# Nanobody mutations against papillomavirus protein E6

The target was protein E6 of Odocoileus virginianus papillomavirus 1.

Target sequence: MSADYYEHLYCVFCYCVLGKVEARRCYDKKIRTVVRGGLRCAVCTACLEKGLYLERVLNAPQPVYQGSIEEPDPFIQKACIRCMYCGGILTRDEKDRHRYFEELYVIFRNQVLGRCYTCTRHGMCSAPYRANATG

Starting nanobody, numbered sequentially along the chain: EVQLVESGGGLVQPGGSLTLSCAASGFTISNDIMAWYRQAPGKKRELVAAIGSDGRTVYMDSVKGRFTISRDNAKNSVYLQMNSLRAEDTAVYYCARDVSFFDGEVSWGQGTLVTVSS

The two are predicted to dock like this:
Amino acid sequence: MSADYYEHLYCVFCYCVLGKVEARRCYDKKIRTVVRGGLRCAVCTACLEKGLYLERVLNAPQPVYQGSIEEPDPFIQKACIRCMYCGGILTRDEKDRHRYFEELYVIFRNQVLGRCYTCTRHGMCSAPYRANATG
Amino acid sequence: EVQLVESGGGLVQPGGSLTLSCAASGFTISNDIMAWYRQAPGKKRELVAAIGSDGRTVYMDSVKGRFTISRDNAKNSVYLQMNSLRAEDTAVYYCARDVSFFDGEVSWGQGTLVTVSS
Repeated sequence: MSADYYEHLYCVFCYCVLGKVEARRCYDKKIRTVVRGGLRCAVCTACLEKGLYLERVLNAPQPVYQGSIEEPDPFIQKACIRCMYCGGILTRDEKDRHRYFEELYVIFRNQVLGRCYTCTRHGMCSAPYRANATG
Repeated sequence: EVQLVESGGGLVQPGGSLTLSCAASGFTISNDIMAWYRQAPGKKRELVAAIGSDGRTVYMDSVKGRFTISRDNAKNSVYLQMNSLRAEDTAVYYCARDVSFFDGEVSWGQGTLVTVSS
């Protein structure tokens, strides 16, 4: 599908109509569409980020074991994992960053989330857990 | 069948109070994030307050200190106590069950109208 597919859909949360910029963002993040109340819907960027914020503040994040550096968990390697701050889908390189720096993934209500490169560079988008060094 | 039924809306003067109720059926709310949204004419639907399964809450800035969200899992219900109401609070208020943000899986009630007017 193309980005035009998302144009003129409604956000399922705020019911704003998606324009060209939001349609491109939905396409890049592979946002699923649904039908609600007879309307074709997706999730706009603002509502996606608000929802991820609610997950982080309304639920205590739980760490997810990703395997060792030498023997990574094959589920994590194959899964579609999104960024806990922006909802973008993590690339293989972004998953490699998690493994190389021993940054744990987190789980919120059965969804495994990590951090993308862009959000890793933002000082306000910290990791909830550091490497498995205990002291 | 999943249903959310809001009640308690009405006409109130500025400074007044209302309690909104949301009765859920077809599912048990105990493990869900439940929320109140509102939509005024010509405006986007916006989050007002949310409550997690362990009772943690979040509020939009303009309602902090005036509104209180609560849940009663035994009655399968969610409430919004609205105090010190202002004209800007006039909207249709919707109860929401948030299942999955990424998949757009949210359940909505039909809404209850709150009008704050002299």

All structures and outcomes here are computed predictions, and no binding was measured.

## V99→Y

V99→Y, in CDR3, was expected to leave binding about the same and was not kept. Valine had only grazed target R109, and the larger tyrosine merely brushed target R36 and R109. The salt bridge to target R109 passed from binder D98 to binder D32.

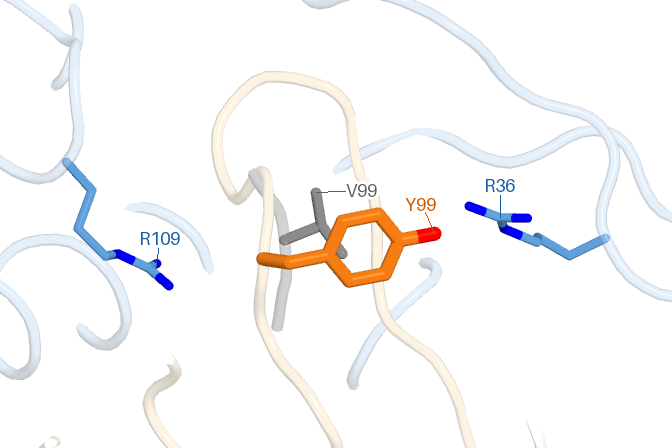
V99→Y beside target R36 and R109, with the old side chain gray, the new one orange and target residues blue. Here and below, any dashes link polar atoms that lie close in one sampled model; the discussion ignores those that don't recur across predictions.

## V99→L

V99→L was expected to give a stronger binder and became the current lead. The glancing contact with target R109 became a hydrogen bond from the binder's backbone. Since that bond did not use the side chain, leucine may have positioned the loop better than valine or tyrosine did.

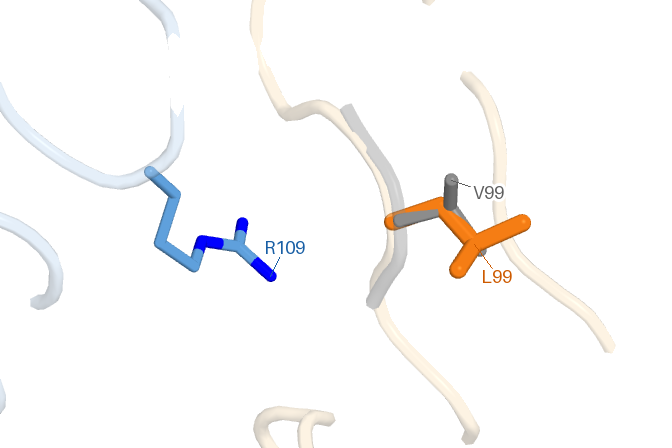
V99→L shown with target R109.

## I33→L + D103→G

The pair I33→L + D103→G was expected to hurt and was dropped. In CDR1, residue 33 stayed against target L58 but exchanged target R109 for L54. In CDR3, glycine replaced packing against target R32 with a backbone hydrogen bond. Binder L47 and A50 lost their contacts with target K50 and L54, and binder D98 lost its hydrogen bond to target R109. Neither mutation could be blamed alone.

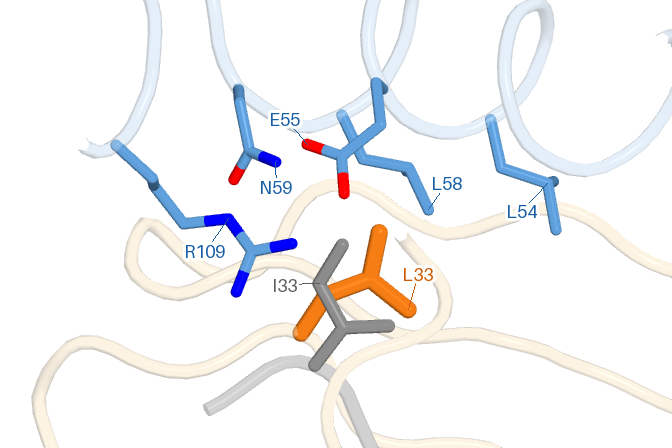
I33→L among target L54, E55, L58, N59 and R109.

## D54→V

With D54→V in CDR2, the nanobody was expected to be a weaker binder, so the current lead stood. Aspartate had skimmed target L58, and valine lay only loosely against target L58, N59 and A60. In the framework, binder R45 lost its backbone hydrogen bond with target C14 and its packing against target C14 and Y15, suggesting an indirect cost.

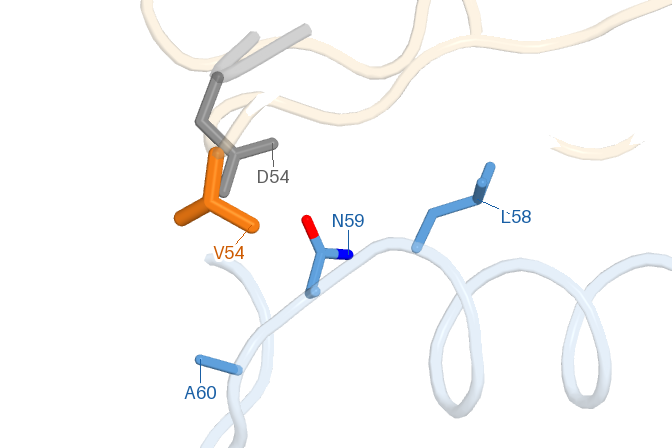
D54→V near target L58, N59 and A60.

## L99→Q + F101→L

L99→Q + F101→L was expected to make little difference and was set aside. Glutamine lost the backbone hydrogen bond to target R109. Leucine at 101 still met target F13 and G51, while trading target L54 and E55 for L48 and L52. This largely hydrophobic patch may accept either an aromatic or an aliphatic side chain, although the mutations could also have offset each other.

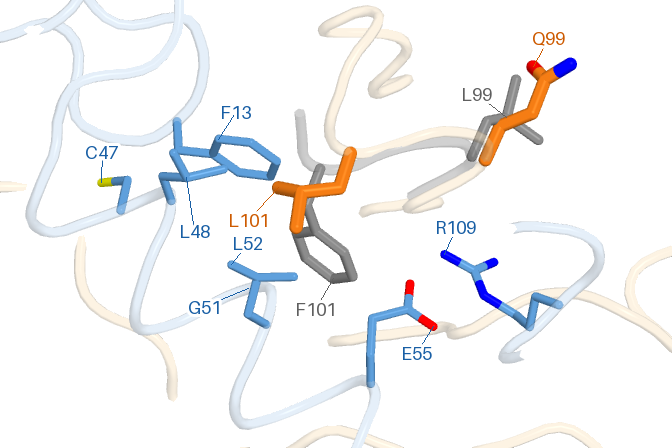
L99→Q + F101→L with target F13, L48, G51, L52, E55 and R109.

## F102→L

F102→L, in CDR3, was expected to help and joined V99→L in the current lead. Phenylalanine had rested against target L48, L52, R82, Q111 and L113, of which leucine retained L52, R82 and Q111. Binder V106 also lost touch with target V12. These losses did not explain the gain, though the smaller side chain may have fitted with less strain.

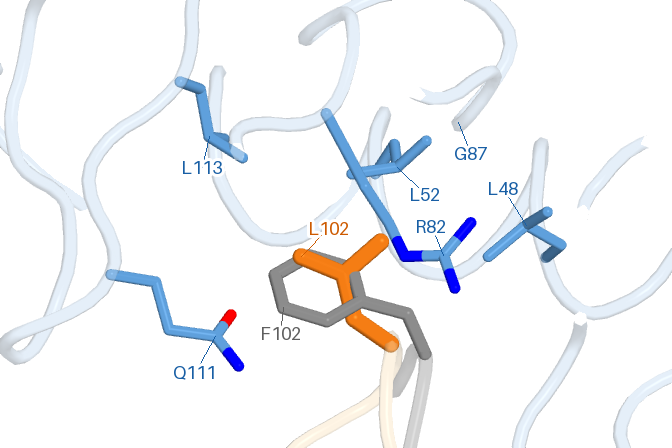
F102→L surrounded by target L48, L52, R82, Q111 and L113.

## D98→L + G104→P

Together, D98→L + G104→P were expected to help slightly, and both were carried forward. Leucine preserved the backbone hydrogen bond to target R109 and added packing against target F13. Glycine 104 had made only faint contacts, whereas proline settled onto target V12, F13 and V34, and binder D103 stopped packing against target R32. Both mutations put nonpolar carbon on a hydrophobic surface, and proline may have stiffened CDR3, but their contributions were not separated.

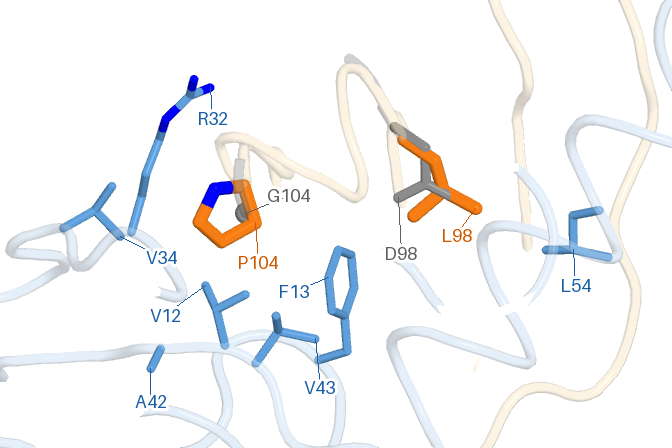
D98→L + G104→P with target V12, F13, R32, V34, A42, V43 and L54.

## V106→P

A weaker binder was expected from V106→P, and valine stayed. Proline reproduced this CDR3 residue's packing against target V12 and F13 and its backbone hydrogen bond to target R36. Among other shifts, binder P104 came off target V34 and binder V58 came off target Y53. The local contacts gave no explanation, but another proline may have constrained the loop too much.

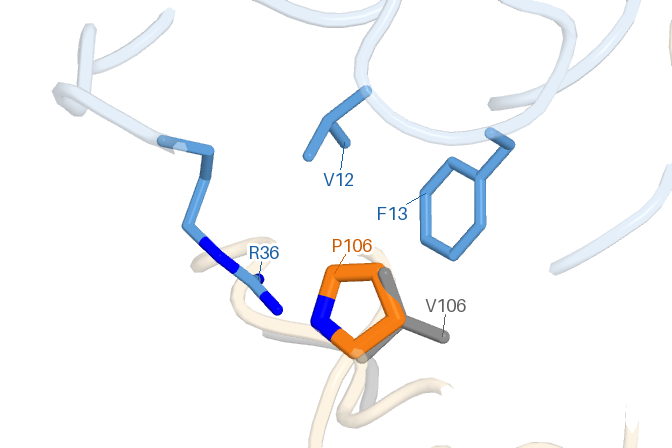
V106→P next to target V12, F13 and R36.

## T57→Y + L98→V

No appreciable change was expected from T57→Y + L98→V, which was not adopted. Residue 57, in CDR2, only grazed target L58 before and after. Valine at 98 maintained both the packing against target F13 and the backbone hydrogen bond to target R109, suggesting that a smaller aliphatic residue could fill this role.

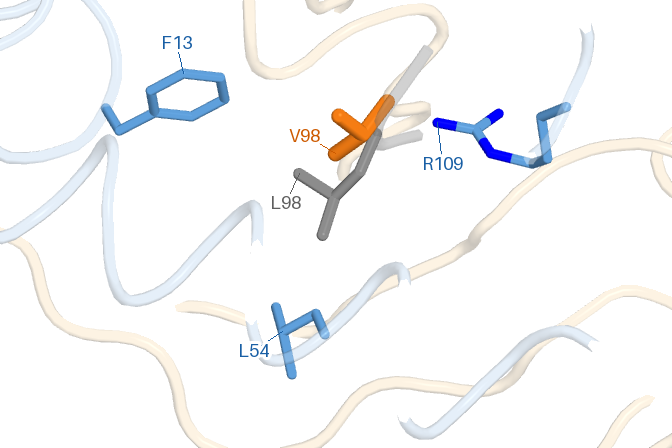
L98→V with target F13, L54 and R109.

## G52→V + V106→W

G52→V + V106→W was expected to hurt badly and was discarded. In CDR2, valine pressed against target L58, which glycine had scarcely reached. Tryptophan at 106 kept the same target partners, V12, F13 and R36. Binder I33, K44 and L47, however, lost contact with target L58, C14 and K50, respectively. Added bulk at either site may have displaced the nanobody.

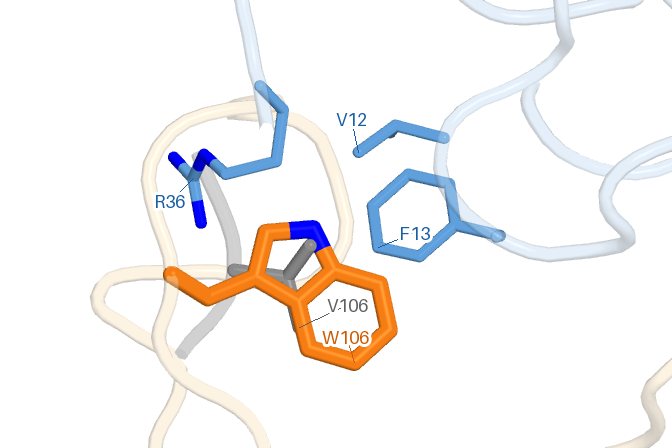
V106→W beside target V12, F13 and R36.

## G52→Y

On its own, G52→Y was expected to give a weaker binder, so glycine remained. Tyrosine turned a faint contact with target L58 into packing, but binder I33 lost target L58 and R109, and binder L47 lost target K50. The overlap with the previous trial suggested that a bulky residue 52 competed with binder I33 for target L58.

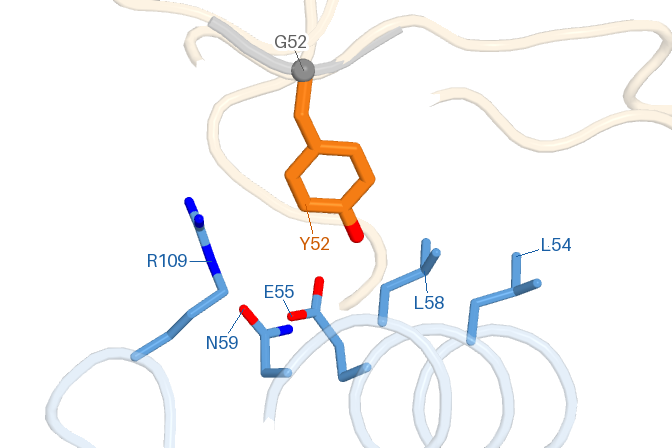
G52→Y, with the old binder laid onto the new pose, near target L54, E55, L58, N59 and R109.

## L102→N + S107→Y

L102→N + S107→Y was expected to bind about as well as the current lead and was not retained. Asparagine gave up target L52, stayed against target R82 and formed a hydrogen bond to target Q111. Tyrosine 107 brushed target R36, where serine had had no stable partner. The salt bridge from binder D103 moved from target R32 to R82. New polar contacts may have balanced the lost hydrophobic packing.

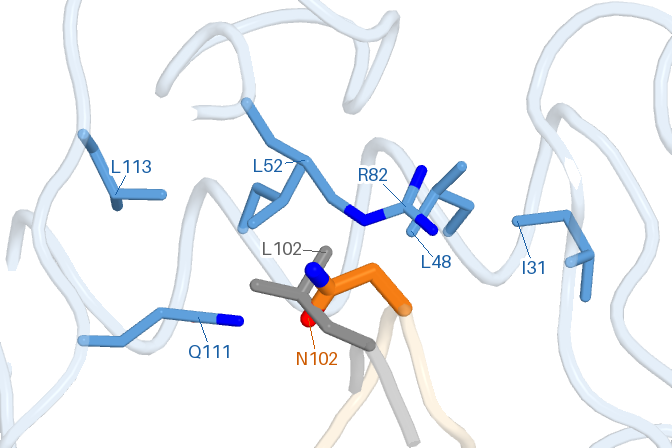
L102→N among target I31, L48, L52, R82, Q111 and L113.

## I33→D

I33→D was expected to be roughly neutral, leaving the current lead unchanged. Isoleucine had lain against target L58 and R109. Aspartate kept the former contact, made a salt bridge with the latter and hydrogen-bonded to target N59. It also placed a negative charge near target E55, and that repulsion may have cancelled the benefit.

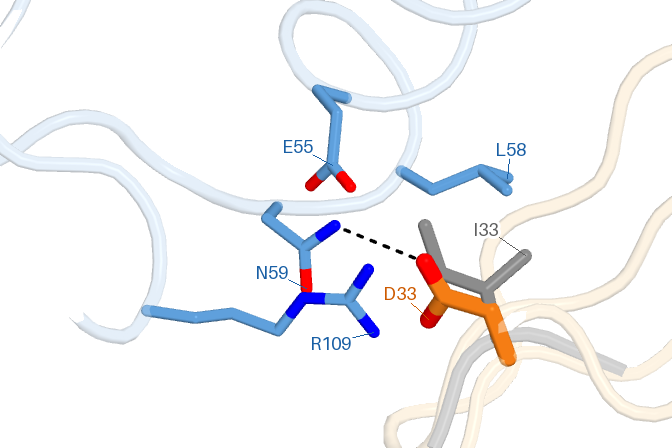
I33→D with target E55, L58, N59 and R109.

## L98→Q

L98→Q was expected to produce a much weaker binder and was rejected. Leucine's packing against target F13 and its backbone hydrogen bond to target R109 both faded to glancing contacts, and binder F101 lost target E55. Aspartate, leucine and valine had all supported that hydrogen bond, so a disturbed loop position seemed a likelier cause than polarity alone.

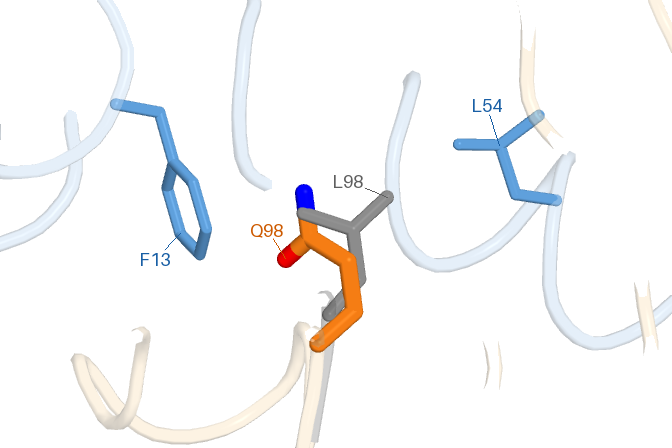
L98→Q near target F13 and L54.

## I33→T

I33→T was expected neither to help nor to hurt, and isoleucine was kept. Packing against target L58 and R109 gave way to light contact with those residues and target N59. Elsewhere, binder D103 gained packing and a backbone hydrogen bond with target R32. Together with the aspartate result, this suggested that position 33 did not need a hydrophobic side chain.

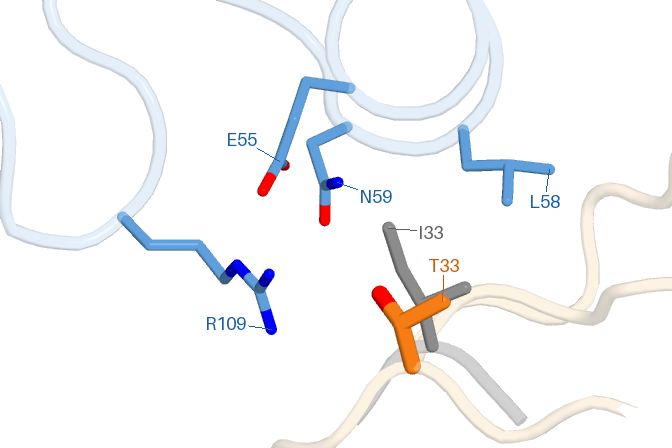
I33→T beside target E55, L58, N59 and R109.

## V106→T

V106→T was expected to hurt and was not taken forward. Threonine retained the packing against target V12 and F13 and the backbone hydrogen bond to target R36. Binder P104 shifted from target V34 to I31 and A42, and binder V58 lost target Y53. Because threonine resembles valine in shape, the cost may have come from placing a hydroxyl against a nonpolar surface.

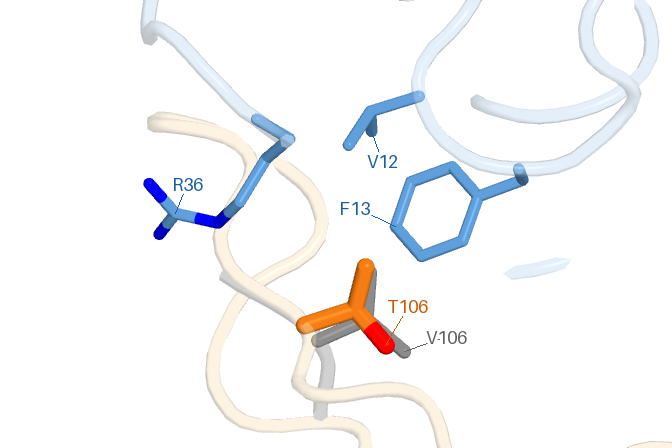
V106→T with target V12, F13 and R36.

## D98→L + V99→L + F102→L + G104→P

The best design overall carried D98→L + V99→L + F102→L + G104→P, all in CDR3. It was expected to be a much stronger binder than the starting nanobody, and its interface was predicted with confidence.

Final sequence: EVQLVESGGGLVQPGGSLTLSCAASGFTISNDIMAWYRQAPGKKRELVAAIGSDGRTVYMDSVKGRFTISRDNAKNSVYLQMNSLRAEDTAVYYCARLLSFLDPEVSWGQGTLVTVSS

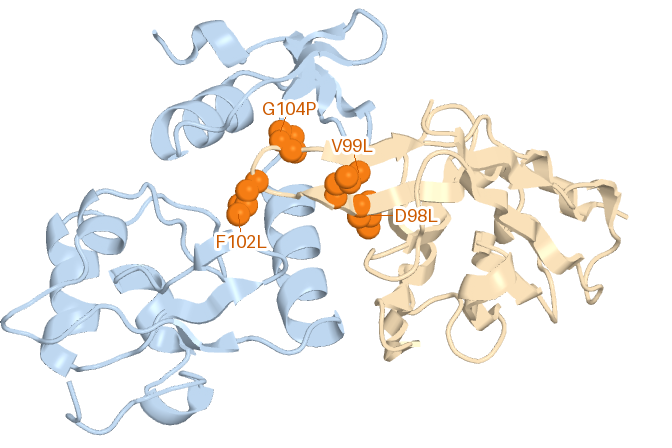
The whole final complex, with the target pale blue, the binder pale orange and the side chains that differ from the start as orange spheres.

## What the predictions favored

The predictions favored a largely nonpolar CDR3 gathered around target F13, which binder L98, F101, P104, V106 and framework W108 all contacted. Position 98 suited leucine, and apparently valine, with its backbone bonded to target R109. Leucine was the preferred residue at 99, where the backbone also bonded to target R109, and it outdid phenylalanine at 102 against target L52, R82 and Q111. Proline at 104 was supported only in combination with leucine at 98, and valine remained the best choice at 106. Binder S100 and D103 supplied polar links to target Q111 and R32.

Outside CDR3, binder I33, L47, A50, R56 and V58 covered the target's helical stretch from K50 to L58, while binder K44 and R45 lay along target C14 to C16. Position 33 tolerated aspartate or threonine without gain. The predictions argued against glutamine at 98, proline or threonine at 106, valine at 54 and bulk in place of glycine at 52. Tryptophan at 106, leucine at 33 and glycine at 103 were suspect too, although each was tried only as part of a pair.